# Editing an antibody Fv against a Hymenobacter T9SS sorting domain protein

Target, a T9SS type A sorting domain-containing protein from Hymenobacter, possibly one domain of it: MALDSVSVYPNPAHIRATVAVPAVVGTTRATITLFDAQGTVVFEQPVSLLAGGSTAEVPLLGRAPGLYRVQVVAGGQRVARTLRVE

Starting antibody Fv: VH: QVQLVQSGGGVVQPRRSLRLSCAASGFTFSKTAMHWVRQAPGKGLEWVAVIAVPGGNKYYADSVKGRFTVSRDNSKNTLYLQMNSLRAEDTSVYYCARVNPDSKDGRDPFDMLDTWGQGTLVTVSS VL: QPVLTQPPSASGSPGQRVTISCSGSSSNVDIDFINWYQQLPGTAPKLLIYSNDERPSGVPDRFSGSKSGTSASLAISGLQSEDEAVYYCAALDNGIGFGVVFGGGTKLTVL

The predicted pose of the binder on its target:
């Protein structure tokens, strides 16, 4: 799956995290969604995908410490990563 | 005391439908993500579905996608699994389970299934 | 497709220590947060360990969990006959938002 190389760093994170999204053939947009531990959406951002891949930042300042889930959706594909916020 | 009480199981013919219920008590159901997990006779656990908070985010195993629908009625503290187009391979004990809403130190793992219902047997047989 | 691999069986004598392994790929499952479930015969699963090494209230301290790299372990010390059960590891599926992957289960026999 093209999105298998999605990474989120640093992890744990304090103020922000970076989401690296690979190029997805035939797709120019992705959506990054941050969920809390019960599945509530707390942040969502569209991202333009470039031919070499893209990065986006997820703001974490002021969010409660705990486990969050970062989801990336692009071209009908979906992946998720656990992000610890400190 | 936290409790999940299941109902709605039974014997059903292939291609028919069945709805399972899971009644919750002893916790704030509306703030709690819920899972369905099944176990075929003599086999291991297989995750089926999750419904998150407030109830708009639903995810399904590939084996049931398009056939099963998870839902919740927060006013009745009840979780449902609507199972359509049933197949013999859907024969299992079905468990509901909750994600722990009361984490230590403000942390919950997404799959900390701390309370399970007693299980409901569904048998799909012609 | 995501897989958590466990040995199908394990055994030990009363009073001994037994370990049960669980391994998976970090690209397919969230190996950073492994849970363990105990299923006694004829009963629903019970949460035994969460987040690799945390015990819920009521779980004896002779049950412990650990993780090293992409591998997790459940250890049972002071083995008792009532520990005879199937043990499952579990983790989040990285291809489904809140999907759960269970290991195949390890049947523990107390000799």
């Amino acid at each position: 799956m093209a999105l298998d190389s999605v990474s989120v760093y640093p992890n744990p994170a304090h103020i922000r995290a970076t989401v690296a999204v690979p190029a997805v053939v035939g797709t120019t947009r992705a959506t990054i969604t941050l969920f809390d531990a019960q599945g509530t959406v707390v942040f969502e951002q569209p991202v333009s995908l470039l031919a070499g891949g893209s990065t986006a930042e997820v703001p974490l300042l002021g969010r409660a410490p705990g486990l969050y889930r970062v989801q990336v959706v692009a071209g009908g594909q979906r992946v998720a990563r656990t992000l610890r916020v400190e | 005391q936290v409790q999940l009480v299941q109902s709605g199981g039974g014997v059903v013919q292939p291609r028919r439908s069945l709805r399972l219920s899971c009644a919750a008590s002893g916790f704030t159901f509306s703030k709690t993500a819920m899972h369905w997990v099944r176990q075929a006779p003599g086999k291991g656990l297989e995750w089926v579905a999750v419904i998150a908070v407030p109830g708009g985010n639903k995810y399904y195993a590939d084996s049931v996608k398009g056939r099963f629908t998870v839902s919740r009625d927060n006013s009745k503290n009840t979780l449902y699994l609507q199972m359509n187009s049933l197949r013999a391979e859907d024969t299992s004990v079905y468990y509901c389970a909750r994600v722990n809403p009361d984490s230590k130190d403000g942390r919950d793992p997404f799959d900390m299934l701390d309370t399970w219902g007693q299980g409901t047997l569904v048998t799909v047989s012609s | 497709q995501p897989v958590l691999t466990q040995p199908p069986s394990a055994s030990g004598s009363p009073g001994q220590r037994v370990t049960i392994s669980c391994s998976g790929s970090s690209s397919n499952v969230d190996i950073d947060f492994i849970n363990w479930y105990q299923q006694l015969p004829g009963t629903a699963p019970k949460l035994l360990i969460y987040s690799n090494d945390e015990r819920p209230s009521g779980v004896p301290d002779r049950f412990s969990g650990s993780k090293s790299g992409t591998s997790a372990s459940l250890a049972i010390s002071g083995l008792q006959s009532e520990d005879e059960a199937v043990y499952y590891c579990a983790a989040l599926d990285n291809g489904i938002g809140f999907g759960v992957v269970f290991g195949g289960g390890t049947k523990l026999t107390v000799l």

Residues are numbered sequentially along each chain, not by an antibody scheme. All structures and binding outcomes here were computed, not measured.

The target site combined a loop, D36 to V41, with a strand surface including F35, L67, R69, Q71 and R78 to T82. At the start, heavy-chain A33, V53, N57 and N100 hydrogen-bonded to the loop, while heavy-chain F110 bridged loop and strands. The light chain lay mostly over the strands, with CDR-L3 gathered around target R69.

## 1. Heavy-chain P109I

Following heavy-chain P109I, the binder was predicted to bind about as tightly as the starting design. This CDR-H3 proline only grazed target L67, whereas isoleucine packed against it. The added hydrophobic contact brought no evident benefit, and proline stayed.

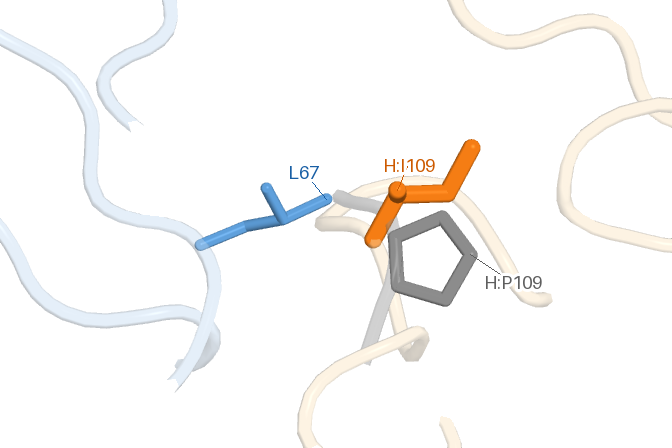
Heavy-chain P109I beside target L67, with the old side chain in gray, the new one in orange and the target in blue. Each close-up shows one of several predicted models, with close polar atoms joined by dashes; the discussion ignores those that don't recur across predictions.

## 2. Light-chain N94Q

The light-chain N94Q variant was judged likely to bind far less avidly than the starting design. In CDR-L3, the asparagine had hydrogen-bonded to target R69 and paired its backbone with that of target A80. Glutamine carries the same amide one carbon farther out, which may have strained this arrangement, but the variant could not be placed reliably on the target.

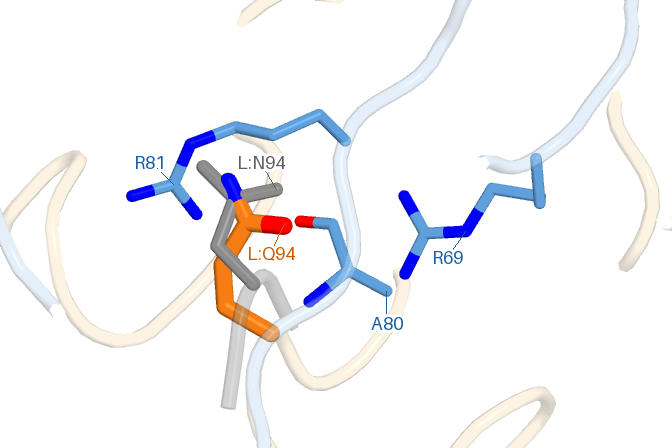
Light-chain N94Q with target R69, A80 and R81.

## 3. Heavy-chain P109A + light-chain F33W + N94R

The binder bearing heavy-chain P109A + light-chain F33W + N94R was predicted to stick far worse than the starting design. Light-chain F33, in CDR-L1, had rested on target L67 and T82, where tryptophan would need more room. Arginine at light-chain 94 risked repulsion from target R69, while heavy-chain P109 had little contact to lose. With no dependable model of the complex, the causes could not be separated.

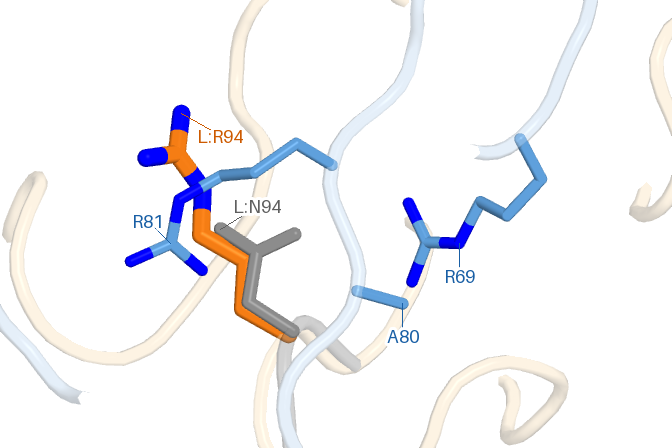
Light-chain N94R, laid onto the earlier design's pose, with target R69, A80 and R81.

## 4. Heavy-chain F110I + light-chain N94Q

With heavy-chain F110I + light-chain N94Q swapped in, the Fv ended up a weaker predicted binder than the starting design. The CDR-H3 phenylalanine had covered target D36, A37, Y68 and R69. Isoleucine is also hydrophobic, but smaller and branched. Its contacts and those of the glutamine remained uncertain, and the pair was not kept.

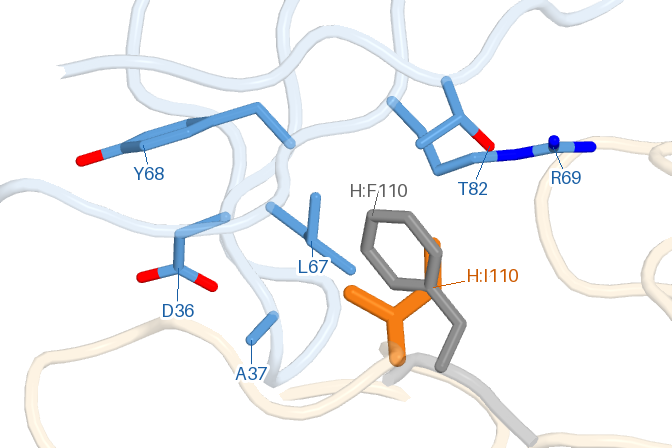
Heavy-chain F110I with target D36, A37, L67, Y68, R69 and T82.

## 5. Light-chain N94S

Given light-chain N94S, the model expected diminished binding relative to the starting design. Serine can form hydrogen bonds but may have been too short to replace the asparagine's bond to target R69. No trustworthy binding geometry emerged to check this, and the starting design remained the best design so far.

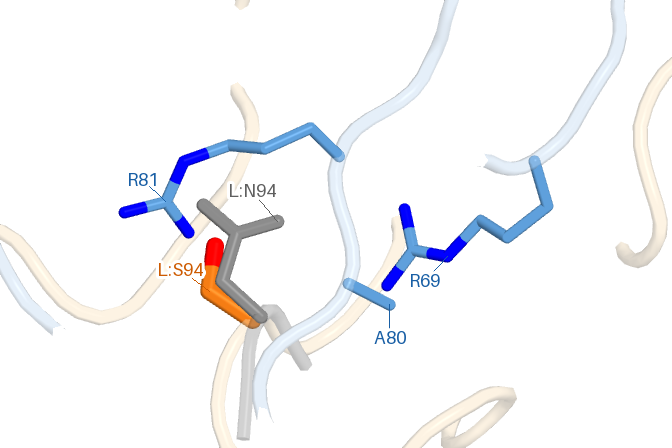
Light-chain N94S with target R69, A80 and R81.

## 6. Heavy-chain F110I + light-chain N94Q + G97P

Heavy-chain F110I + light-chain N94Q + G97P amounted to a probable improvement on the starting design. Light-chain G97 had offered only a backbone hydrogen bond to target R69. Proline kept it and added packing against target F35, Q71, R78 and A80. Light-chain Q94 preserved the asparagine's bonds, and heavy-chain I110 exchanged contact with target D36 for L67. Elsewhere, light-chain D30 lost its salt bridge to target R69.

Only the proline distinguished this design from design 4, so it made the difference in this background. Its ring plausibly both filled space and stiffened CDR-L3. All three edits were carried forward.

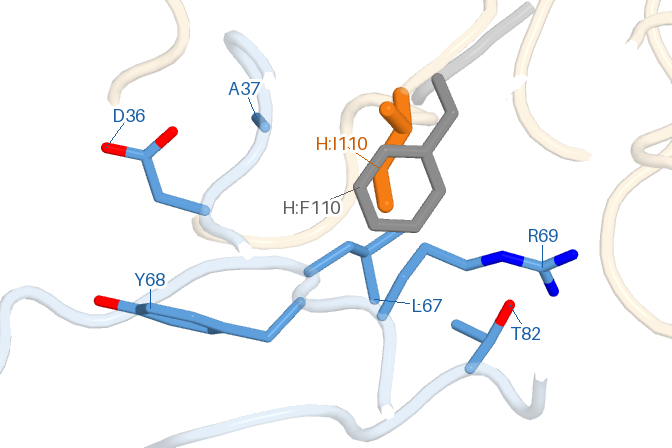
Heavy-chain F110I with target D36, A37, L67, Y68, R69 and T82.

## 7. Heavy-chain A52G

Following heavy-chain A52G, the binder was predicted to bind far more tightly than the best design so far. The CDR-H2 alanine had packed against target G39, while glycine merely brushed target Q38 and G39. Heavy-chain V99 also stopped packing against target Q38.

These thinner contacts did not explain the gain. Removing the methyl group may have let CDR-H2 settle against the target loop with less strain. The edit was kept.

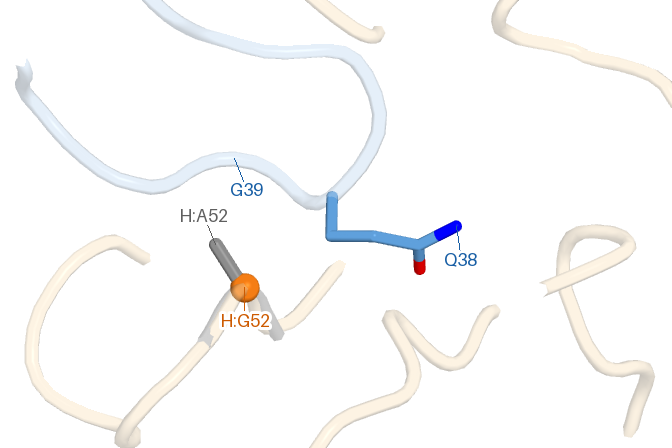
Heavy-chain A52G with target Q38 and G39.

## 8. Heavy-chain G52S + V99S + light-chain P97Q

The heavy-chain G52S + V99S + light-chain P97Q variant was judged likely to bind far less avidly than the best design so far. It returned a side chain to heavy-chain 52, made heavy-chain 99 polar beside target A37 and Q38, and replaced the proline ring that lay against target F35. Any of these could have hurt, and the bound arrangement was too uncertain to show which.

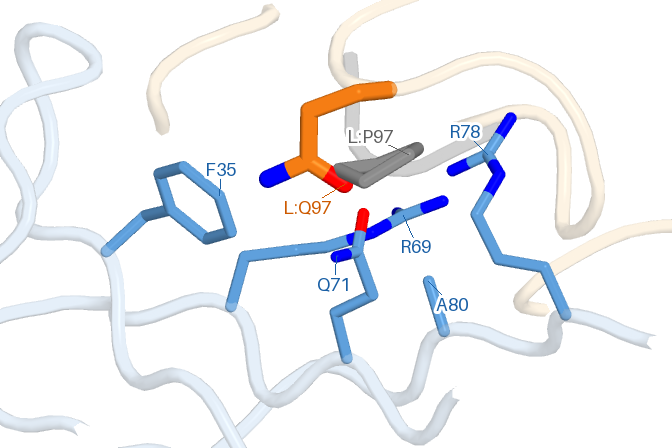
Light-chain P97Q with target F35, R69, Q71, R78 and A80.

## 9. Light-chain L92P

The binder bearing light-chain L92P was expected to stick far worse than the best design so far. Leucine had packed against target R69, which proline scarcely reached, and light-chain Q94 lost its hydrogen bond to that arginine. Proline probably removed useful bulk here and may have bent CDR-L3, although it had helped elsewhere in the same loop.

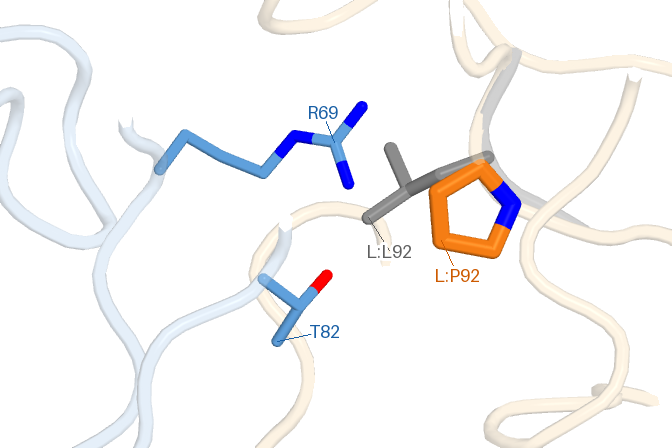
Light-chain L92P with target R69 and T82.

## 10. Heavy-chain G52R

Swapping in heavy-chain G52R gave a far weaker predicted binder than the best design so far. Unlike glycine, arginine packed against target Q38 and G39 and hydrogen-bonded to the backbone of target A37. However, heavy-chain A33 lost its packing against target Q38, and heavy-chain V53 and Y59 lost hydrogen bonds to target T40 and Q71, respectively. The large side chain seemed to gain its contacts by displacing its neighbours.

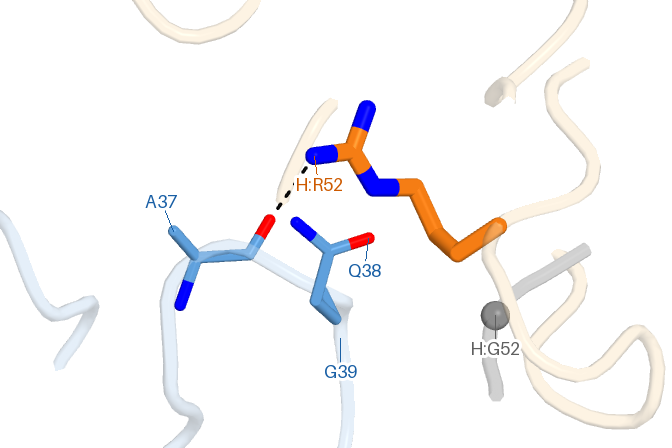
Heavy-chain G52R with target A37, Q38 and G39.

## 11. Heavy-chain V99A + I110F + light-chain Q94N

Given heavy-chain V99A + I110F + light-chain Q94N, the model expected binding far below that of the best design so far. Two edits restored starting residues near target R69, and the third shortened a valine in slight contact with target A37 and Q38. No convincing complex resulted. The original residues may no longer have suited the edited loops, or the valine may have supported CDR-H3.

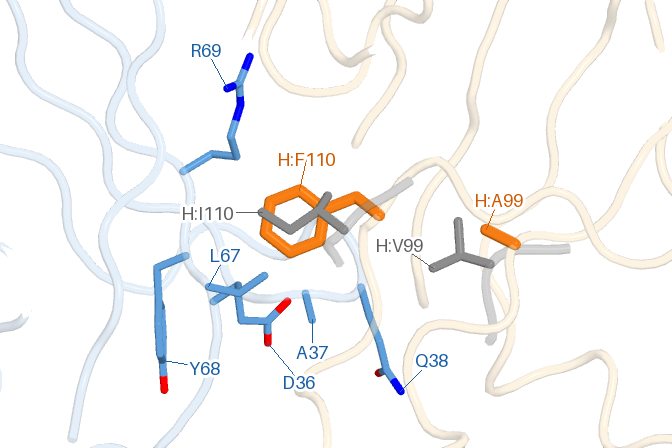
Heavy-chain I110F + V99A with target D36, A37, Q38, L67, Y68 and R69.

## 12. Heavy-chain T32G + I110L

Heavy-chain T32G + I110L amounted to a probable large impairment relative to the best design so far. Glycine, like the CDR-H1 threonine, only skimmed target Q38, and leucine met the same target residues as isoleucine: A37, L67, Y68 and R69. Heavy-chain Y59 lost its hydrogen bond to target Q71, but the contacts otherwise explained little. Both edits removed beta-branched side chains, which may have helped shape the loops.

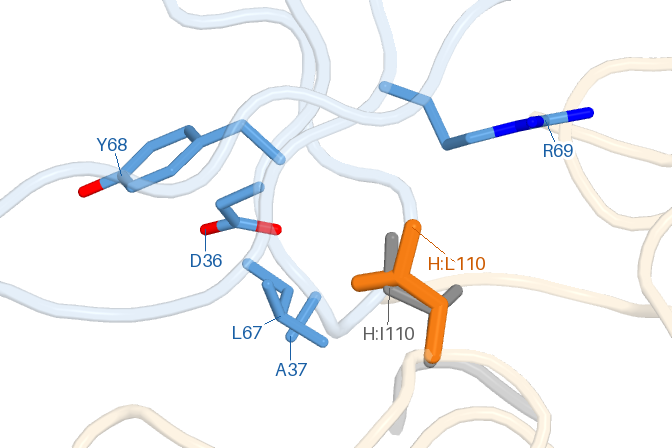
Heavy-chain I110L with target D36, A37, L67, Y68 and R69.

## 13. Heavy-chain N57Y + light-chain F98K

Following heavy-chain N57Y + light-chain F98K, the binder was predicted to bind far less tightly than the best design so far. The asparagine had hydrogen-bonded to the backbone of target G39, and the phenylalanine had packed against target F35, G39 and R69. The new contacts could not be established. Tyrosine may have been too large, and lysine would have replaced aromatic packing with a positive charge near target R69.

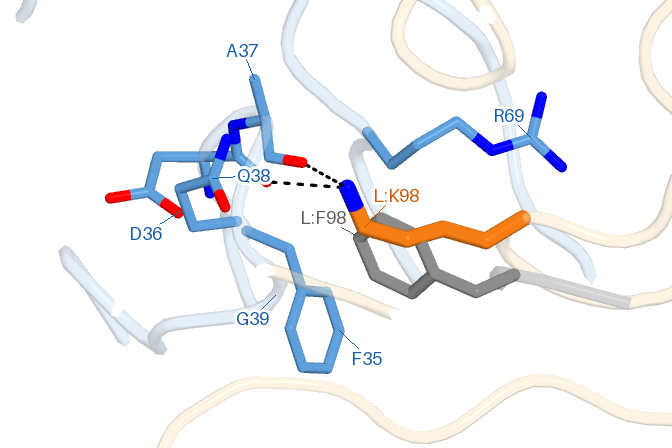
Light-chain F98K with target F35, D36, A37, Q38, G39 and R69.

## 14. Heavy-chain A33R + K104R + light-chain Q94E

The heavy-chain A33R + K104R + light-chain Q94E variant was judged likely to bind far less avidly than the best design so far. Light-chain E94 gained a salt bridge to target R81 but gave up the hydrogen bond to target R69. Heavy-chain R33 bonded to the backbone of target A37, replacing alanine's backbone bond to target Q38. Heavy-chain R104 made glancing contact where lysine had made no steady one.

Heavy-chain Y59 and N100 also lost hydrogen bonds to target Q71 and Q38, respectively. The disruption apparently outweighed the new contacts, though no single edit could be blamed.

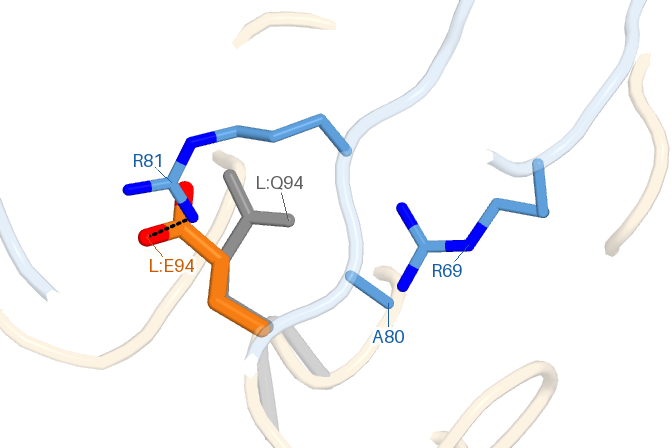
Light-chain Q94E with target R69, A80 and R81.

## 15. Heavy-chain P109F

The binder bearing heavy-chain P109F was expected to stick worse than the best design so far. Phenylalanine packed against target L67, which proline had hardly touched, but heavy-chain I110 lost its packing against target L67 and Y68. The ring appeared to compete with its neighbour for the same surface.

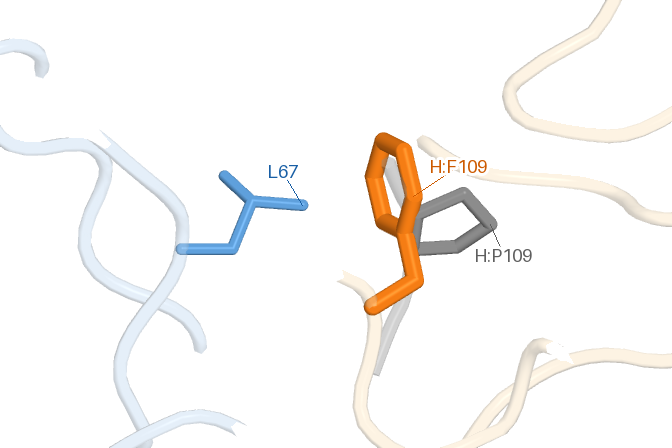
Heavy-chain P109F with target L67.

## 16. Light-chain F33Y + G95N

With light-chain F33Y + G95N swapped in, the Fv ended up a stronger predicted binder than the best design so far. Tyrosine retained the aromatic packing against target L67 and T82. Where glycine had only brushed target R78 and V79, asparagine made a backbone hydrogen bond to R78, and light-chain Q94 gained one to target R81.

This extra bonding along the strand may have outweighed the new proximity of two positive charges, heavy-chain K65 and target R78. Neither edit was tested alone, and both were kept.

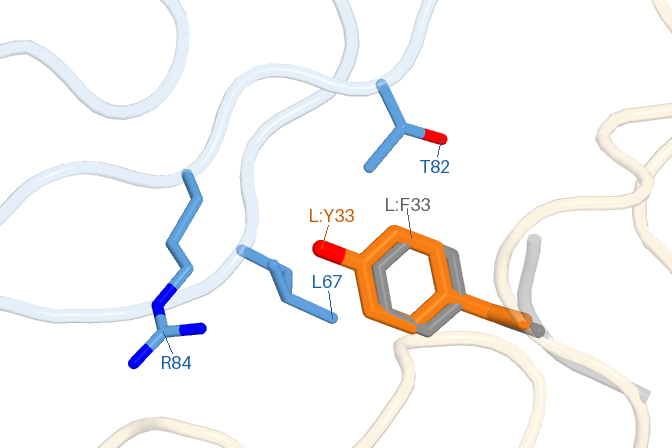
Light-chain F33Y with target L67, T82 and R84.

## 17. Heavy-chain G52N + light-chain F98W

Given heavy-chain G52N + light-chain F98W, the model expected greatly diminished binding relative to the best design so far. Asparagine added a hydrogen bond to the backbone of target G39, and tryptophan extended the phenylalanine's packing to target D36 and A37. Meanwhile, heavy-chain Y59 lost its hold on target Q71 and R78, and light-chain P97 no longer packed against target A80. Either larger side chain may have pushed its neighbours out of place.

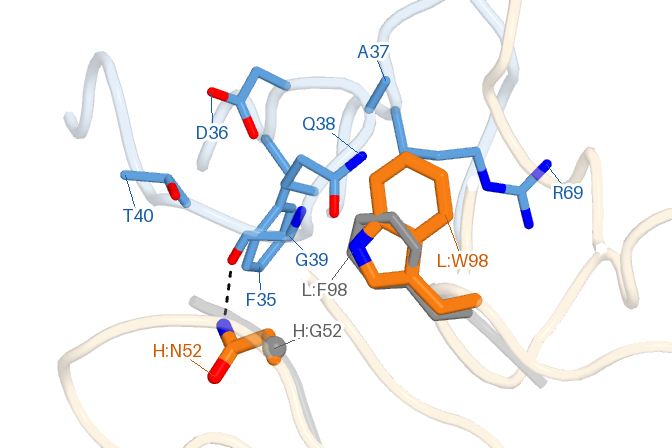
Light-chain F98W + heavy-chain G52N with target F35 to T40 and R69.

## The best design and its lessons

Design 16 was the best overall and was predicted to bind far better than the start. It carried heavy-chain A52G + F110I and light-chain F33Y + N94Q + G95N + G97P.

Its sequence: VH: QVQLVQSGGGVVQPRRSLRLSCAASGFTFSKTAMHWVRQAPGKGLEWVAVIGVPGGNKYYADSVKGRFTVSRDNSKNTLYLQMNSLRAEDTSVYYCARVNPDSKDGRDPIDMLDTWGQGTLVTVSS VL: QPVLTQPPSASGSPGQRVTISCSGSSSNVDIDYINWYQQLPGTAPKLLIYSNDERPSGVPDRFSGSKSGTSASLAISGLQSEDEAVYYCAALDQNIPFGVVFGGGTKLTVL

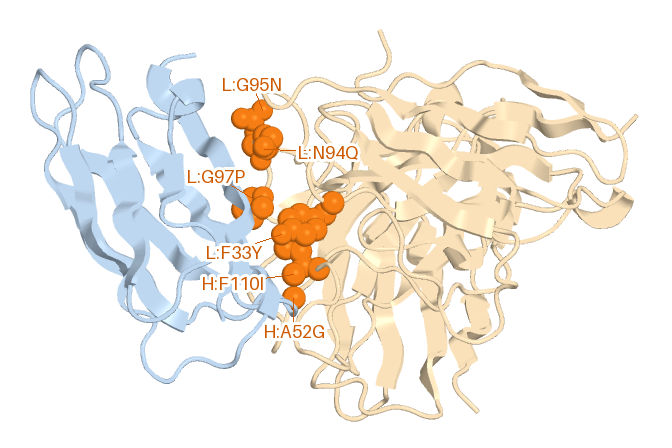
The whole final complex, with the target in pale blue, the binder in pale orange and side chains that differ from the start as orange spheres.

At the target loop around Q38 and G39, the predictions favored glycine at heavy-chain 52, surrounded by hydrogen bonds from heavy-chain A33, V53, N57 and N100. Around target R69, they favored hydrophobic packing from light-chain L92 and F98, with proline at light-chain 97 accompanied by light-chain Q94 and heavy-chain I110. Along the strands, they favored backbone hydrogen bonds from light-chain Q94 and N95, an aromatic ring at light-chain 33 over target L67 and T82, and heavy-chain Y59 bonded to target Q71.

The predictions argued against bulk at heavy-chain 52, phenylalanine at heavy-chain 109 and proline at light-chain 92. Positive charge near target R69 also looked unfavorable, though it was tried only alongside other edits. Above all, they favored side chains that left their neighbours room, since larger residues repeatedly gained contacts of their own while the surrounding interface lost others.